# Pairing a Minibinder with the Strands of a Polysaccharide Deacetylase

A site built around β-strands poses a double chemical problem: its backbone groups need precisely placed hydrogen-bond partners, while the nonpolar side chains beside them need shelter from water. Here the site belongs to a polysaccharide deacetylase family protein from Streptomyces sp. SID5785, and the partner is a 72-residue minibinder. All structures and binding effects described are computed, not measured.

Target sequence: MTADEGPRAAAGEHFDNPGLLSALRELKVPATLFMTGRWADQYPAQARAIGSDPLFEVANHSYSHYAFTGDCYGLPTVPPARMRTDVEKAFTAFRTAGVRHVVPYFRFPGGCYDQQALRTLTPTGVTAVQWDVVSGDAFATDADAVRQQVLDGVRPGSVVVMHCTRSAAPTTERVVRSVVPELRRKGYRFVRVSQLIGSAPRA

Starting binder: MEISLAIDNDELKKMSLEELRKVFGKIIIIPSEPIKKFSINGKEVYMVPDKDGIEQEVFDSKEEAEEYLKKL

Modelled complex:
């Protein structure tokens, strides 16, 4: 797998995080996983298990994890002629792995997009879903700081971005175990993105 | 791989269209349709990309969303 071409790959020994997924299941936390096609090809049994779990849904994070713009956190860029295919290849990888709970959402690698990238995605039918709360978990070693950033940022309707890459986000499992009970005490509920925005079926 | 925790709360029912726009206008991005309907905590809204396509405007009726599109 060539997943080590991104910033997370440069840091990482492992691109999965079974401990984080176990924590979410133990805490009964619904979540949306923006999965790359490369990840699904590398960990097909884990992708299938995620996609079969009623707590989870799988959304598209491109096949390659290349950026859809130039100058995006040092990520290599998908040539414009390949952008649609890169998105579609991720959906194909999910089908090949047997992922059942796939939603038509997309998140841009690195979060970078412009009008050209948006127009290129029109034929794919996806809704792009970004975030309003950056957890700060990427390459963090201070779980208390990540915890506090999440707690400070969350408001009704928030979408928090975190990372499932064990090597690049080593604090995330511990942060989830601490913030989930606290947010629930404050009256928040965790849902999948599809539940939060209740998209109508196509047409 | 990224994971998102999406945060629901009954306060969403009480939000004005302007407040919903501030919450969701940059979270939800619609590249494929001029108007898309969402249900946010039971409230139906219609979202429309702004003239730059980067942020979404929010309306509570399809007619108002259509009128906005005619002015672009």
């Amino acid at each position: 797998m060539t997943a080590d071409e991104g910033p997370r790959a440069a840091a990482g020994e492992h691109f999965d995080n079974p401990g984080l997924l176990s924590a979410l299941r133990e805490l009964k936390v619904p979540a949306t996983l923006f999965m790359t096609g490369r990840w699904a090809d590398q960990y097909p049994a884990q992708a299938r298990a995620i996609g079969s779990d009623p707590l989870f849904e799988v959304a598209n994070h491109s096949y390659s994890h290349y950026a859809f713009t130039g100058d995006c956190y040092g990520l290599p860029t998908v040539p414009p002629a390949r952008m649609r295919t890169d998105v579609e290849k991720a959906f194909t990888a999910f089908r090949t792995a047997g992922v059942r709970h796939v939603v038509p959402y997309f998140r841009f690698p690195g979060g970078c997009y412009d009008q050209q990238a948006l127009r290129t995605l029109t034929p794919t039918g996806v809704t792009a879903v970004q975030w309003d709360v950056v957890s700060g978990d990427a390459f963090a070693t201070d779980a208390d700081a990540v915890r506090q950033q999440v707690l400070d940022g969350v408001r009704p309707g928030s979408v928090v971005v975190m990372h499932c890459t064990r090597s690049a986000a080593p604090t995330t499992e511990r942060v989830v175990r601490s913030v989930v009970p606290e947010l629930r005490r404050k009256g928040y509920r965790f849902v999948r993105v599809s539940q939060l925005i209740g998209s109508a079926p196509r047409a | 791989m990224e994971i998102s925790l999406a945060i629901d709360n009954d306060e969403l029912k009480k939000m004005s269209l302007e407040e919903l726009r501030k919450v969701f206008g940059k979270i939800i991005i619609i590249p494929s349709e001029p108007i898309k309907k969402f249900s946010i905590n039971g409230k139906e809204v219609y979202m429309v990309p702004d003239k730059d396509g980067i942020e979404q405007e929010v309306f509570d009726s399809k007619e108002e969303a259509e009128e906005y599109l005619k002015k672009l």

The binder's first strand, residues 2–8, hydrogen-bonds to target strands around T32, V160 and V191, while its helices, loops and second strand cover neighboring surfaces. Each variant is made from, and compared with, the best design so far, called the incumbent.

## The two binder strands and their surroundings

F38→V shrinks a second-strand residue that rests against target I197. The variant is predicted to behave as a binder equivalent to the incumbent, so the starting design stays. Valine still reaches I197, suggesting that this contact needs no aromatic ring.

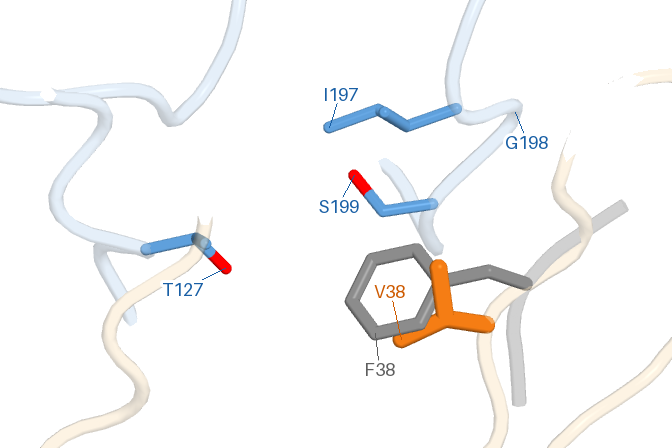
F38→V near target T127 and I197, with the old side chain gray, the new one orange and target residues blue. Dashes in these pictures mark polar contacts in a single prediction; the text counts only contacts that most of the models share.

E2→G removes a first-strand side chain that forms a salt bridge with target R107, hydrogen-bonds to H61 and touches V161. Computationally, this binder binds comparably to the incumbent. Glycine keeps only the backbone hydrogen bond to target F34. Perhaps the lost polar contacts do little more than repay the cost of stripping water from glutamate.

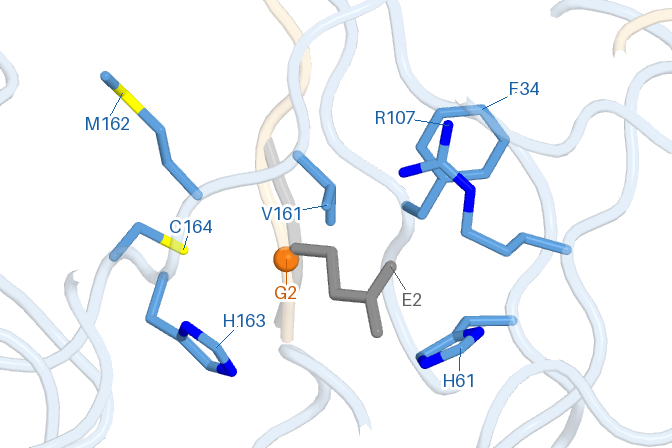
E2→G with target F34, H61, R107 and V161.

L5→I moves the branch point of a first-strand side chain lying against target M162 and F190. In the prediction, this form performs on a par with the incumbent. Isoleucine keeps both contacts and the backbone bond to target V160, which it now also leans against. Either aliphatic shape seems to fit.

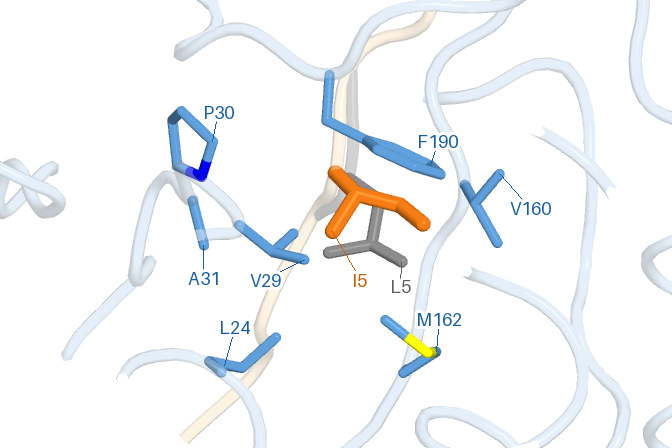
L5→I among target V160, M162 and F190.

I3→L makes the reverse swap at a residue touching target A31, L33, M162 and C164. The variant is modelled as equivalent to the incumbent. Leucine trades A31 and C164 for the target's helical L20 and L24, apparently an even exchange of nonpolar surface.

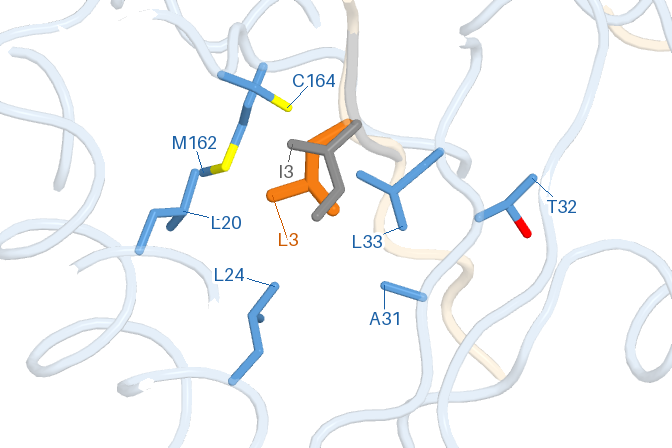
I3→L with target L20, L24, L33 and M162.

L12→R/F38→W changes a first-helix leucine touching target P156 and G157, along with the phenylalanine beside target I197. By computation, this binder compares very unfavorably with the incumbent. Arginine keeps P156 but exchanges G157 for L196, and tryptophan adds target T127 and S199. Binder I7, N9 and E11 each lose a contact. A charge in a nonpolar spot or an oversized ring could be responsible; the pair cannot distinguish them.

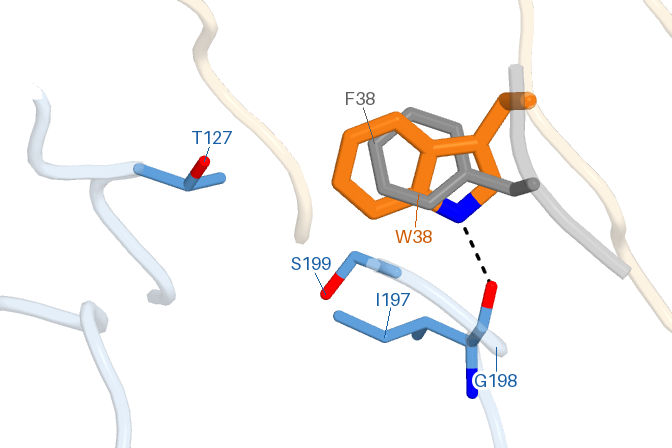
F38→W beside target T127, I197 and S199.

L5→E/N41→D places acids at the leucine contacting target M162 and F190 and at a loop residue grazing target R189 and L196. This form is predicted to perform far worse than the incumbent. Its position on the target is too uncertain for contacts to be read. Burying a carboxylate at position 5 is a plausible cause, though either mutation may contribute.

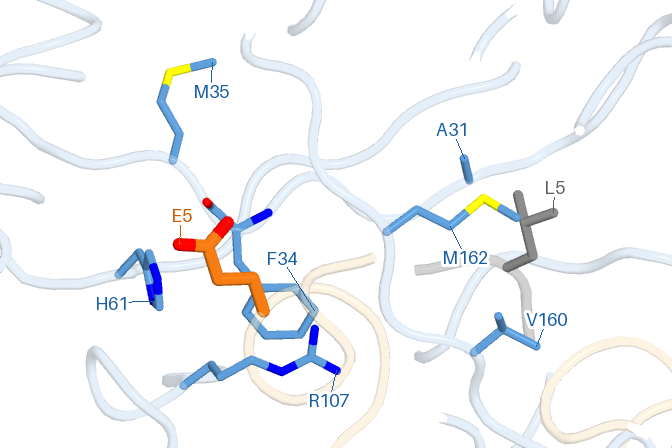
L5→E, laid onto the earlier design's pose, near target A31, V160 and M162.

## The outer loop and the end of the first strand

K51→A trims a loop lysine that only brushes target Q115. The variant behaves in the model like the incumbent. Alanine makes no lasting target contact, and the lysine probably had little to lose.

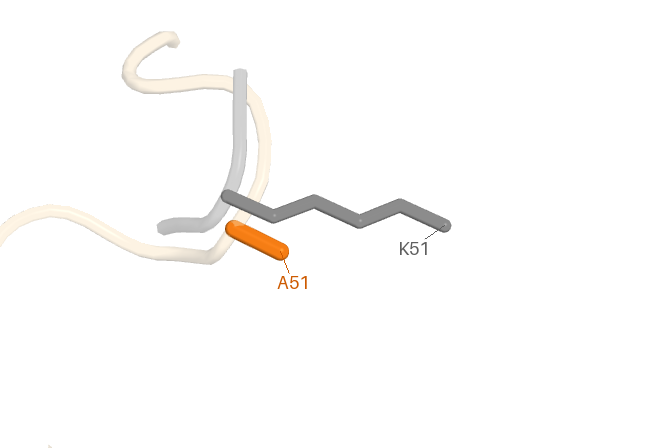
K51→A, with no target residue close enough to draw.

I7→L alters a first-strand residue nestled among target V154, S158, Y188 and F190. Computed binding is comparable to that of the incumbent, still the starting design. Leucine gives up packing against S158, reaches target L183 and preserves the backbone bonds to G157 and S158. The pocket appears to accept both isomers.

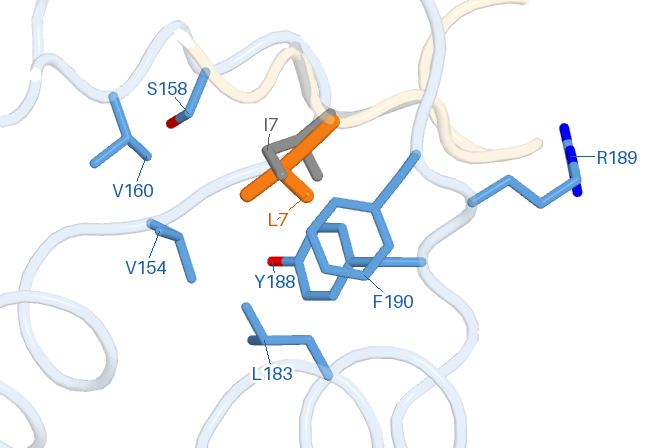
I7→L among target V154, L183, Y188 and F190.

I54→L changes a loop residue whose only contact is a backbone hydrogen bond to target Y113. This form is predicted to perform better and becomes the incumbent. Leucine keeps the bond and adds packing against target Y113 and D114. Branching farther from the backbone probably lets it cover surface that isoleucine misses. Small shifts elsewhere, including binder I3 reaching target L24, may also matter.

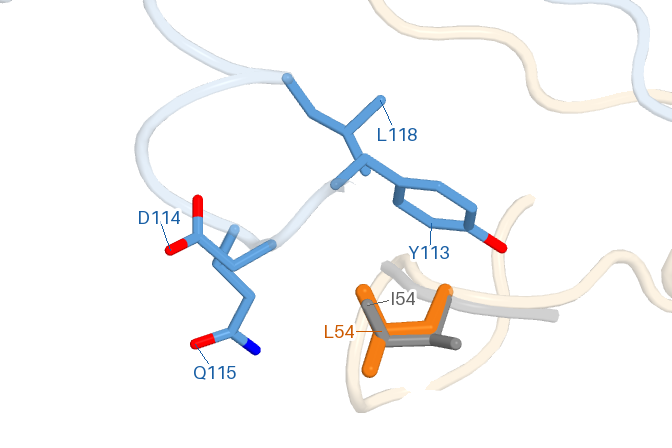
I54→L beside target Y113, D114 and Q115.

I35→K/L54→I charges a loop position with no persistent target contact and replaces the leucine lying on target Y113 and D114. The variant is modelled as a compromised binder relative to the incumbent, so L54 stays. Lysine finds no partner, and isoleucine retains only the backbone bond. Undoing the previous gain likely explains the decline, although a cost from K35 cannot be excluded.

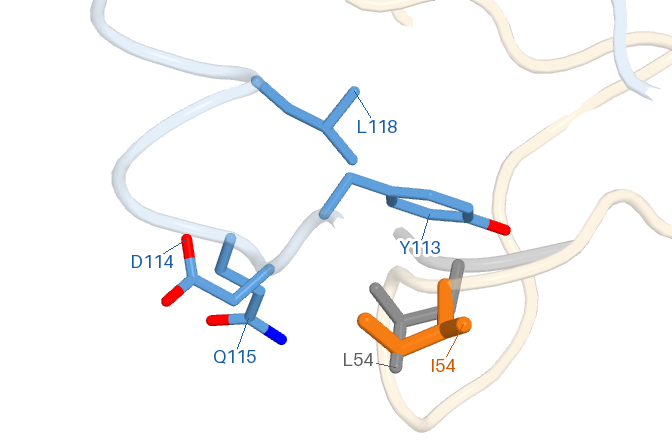
L54→I beside target Y113 and D114.

## The first strand and the adjoining helix

S4→A/I7→L removes a hydroxyl bonded to target R107 and the V160 backbone, and revisits the pocket by target V154 and F190. Computationally, this binder binds comparably to the incumbent, and neither mutation is kept. Alanine holds the backbone bond to target T32 and the contact with F34, while leucine again reaches L183. As at position 2, side-chain bonds to R107 look dispensable.

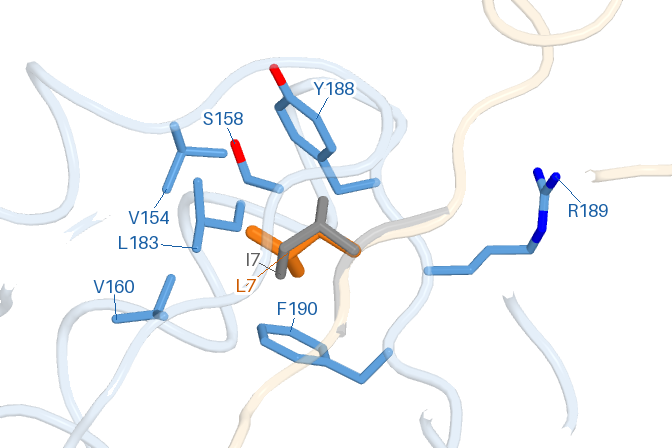
I7→L with target V154, S158, L183 and F190.

D10→W replaces a first-helix aspartate that forms a salt bridge with target R189. This form is expected to perform worse than the incumbent. Tryptophan makes no stable target contact, and binder M1 and S39 each lose a backbone bond. The likely cost is a charge pair surrendered for a large ring with nothing to cover.

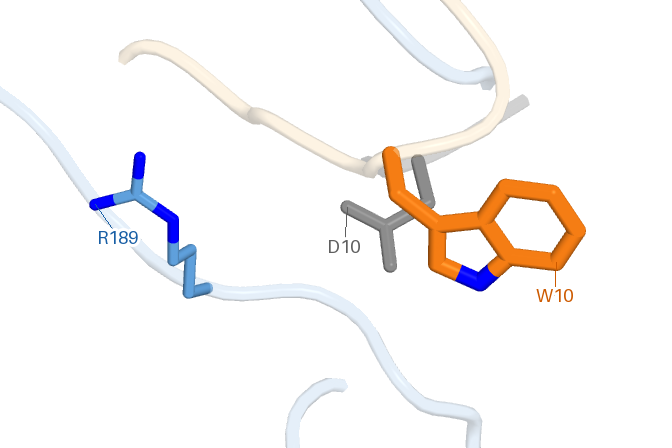
D10→W beside target R189.

## The central loop and the first-strand pockets

I7→L/P31→V combines the pocket swap near target V154 and F190 with a change to a loop proline touching target L118, L121 and V126. The variant is predicted to be an improved binder, and both mutations join L54 in the incumbent. Leucine contacts V154, Y188 and F190. Valine keeps L118 and L121, and neighboring binder S32 gains hydrogen bonds to the backbone of target T122 and G125. Removing the proline ring may let the loop settle. Since I7→L was neutral earlier, P31→V is the likelier cause, but it is not tested alone.

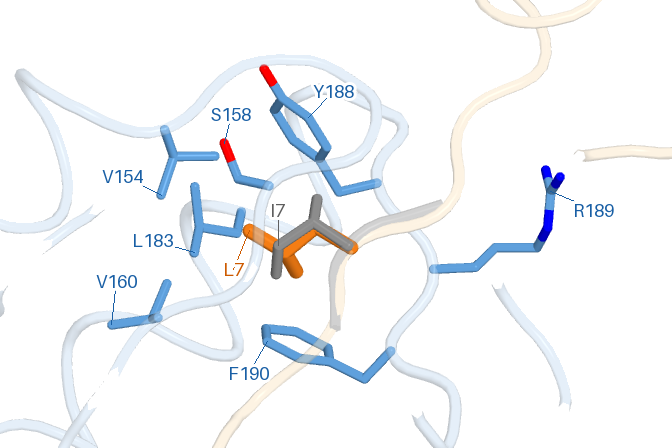
I7→L against target V154, Y188 and F190.

I27→V shortens a loop residue that contacts target W131, D132 and V159 and pairs with the Q130 backbone. Computed binding is comparable to that of the incumbent, which stays. Valine preserves all these contacts, so the extra carbon seems unnecessary.

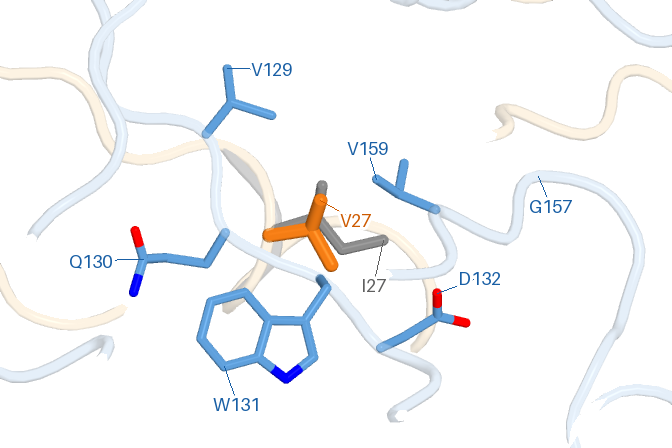
I27→V with target Q130, W131, D132 and V159.

I28→W/K36→Y puts aromatic rings at a loop residue touching target I197 and a second-strand residue skimming target T127. In the prediction, this form performs far worse than the incumbent. Tryptophan adds target Y105, T127, V129 and V193, tyrosine meets target P201, and binder F24 leaves target G157. The added contacts do not explain the decline. Crowding is possible, but neither mutation can be singled out.

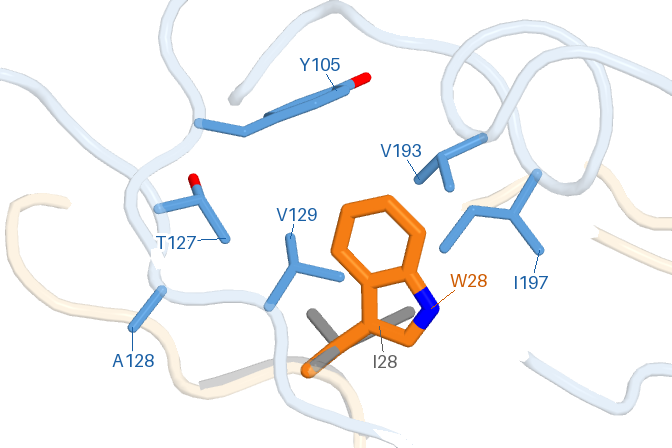
I28→W among target Y105, T127, V129, V193 and I197.

L5→E, now alone, replaces the leucine against target M162 and F190. The variant is modelled as a compromised binder relative to the incumbent. Glutamate keeps the V160 backbone bond and the F190 contact but loses M162. Because isoleucine is tolerated here, the likely penalty is charge in a nonpolar pocket. The drop is smaller than with L5→E/N41→D, although the incumbents differ too.

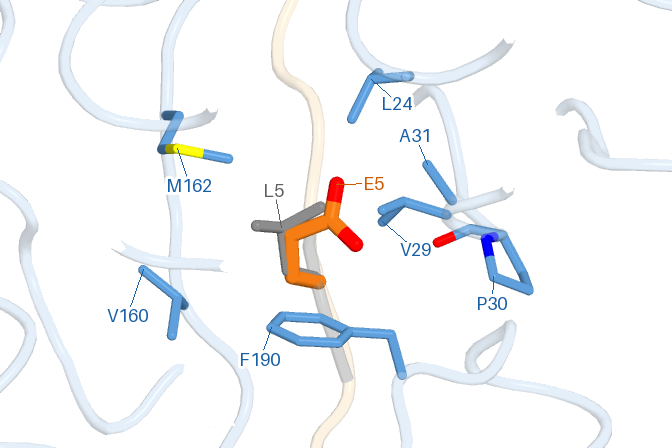
L5→E among target V160, M162 and F190.

## The whole interface

The best design carries I7→L/P31→V/I54→L. It is predicted to bind far better than the starting design, and its interface is modelled with confidence.

Final binder: MEISLALDNDELKKMSLEELRKVFGKIIIIVSEPIKKFSINGKEVYMVPDKDGLEQEVFDSKEEAEEYLKKL

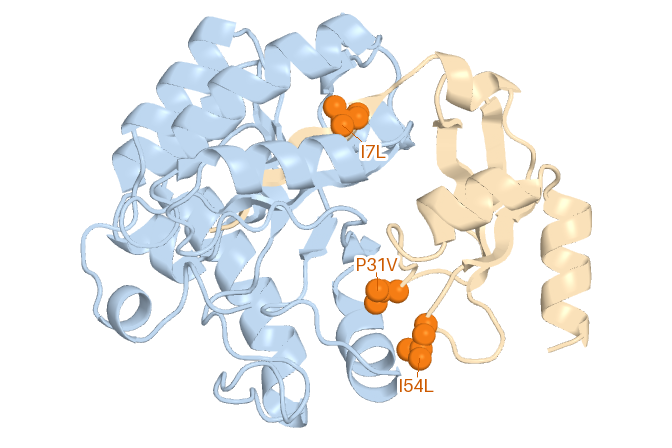
The final complex, with the target pale blue, the binder pale orange and the side chains changed by I7→L/P31→V/I54→L as orange spheres.

The predictions favor a binder whose first strand pairs with the target backbone and presents aliphatic side chains at positions 3, 5 and 7 to the surface around target L33, M162 and F190. Leucine and isoleucine both serve there, while the polar side chain at either position 2 or 4 can be spared. Binder position 10 favors aspartate over tryptophan, facing target R189.

In the loops, the predictions favor leucine at binder position 54, against target Y113 and D114, and valine at 31, tested alongside L7, against target L118 and L121. A side chain as small as valine suffices at binder position 27 or 38. The changes to avoid are an acid at position 5, a bulky replacement for D10, and the pairs L12→R/F38→W and I28→W/K36→Y, whose larger side chains touch more of the target yet give much poorer predicted binding.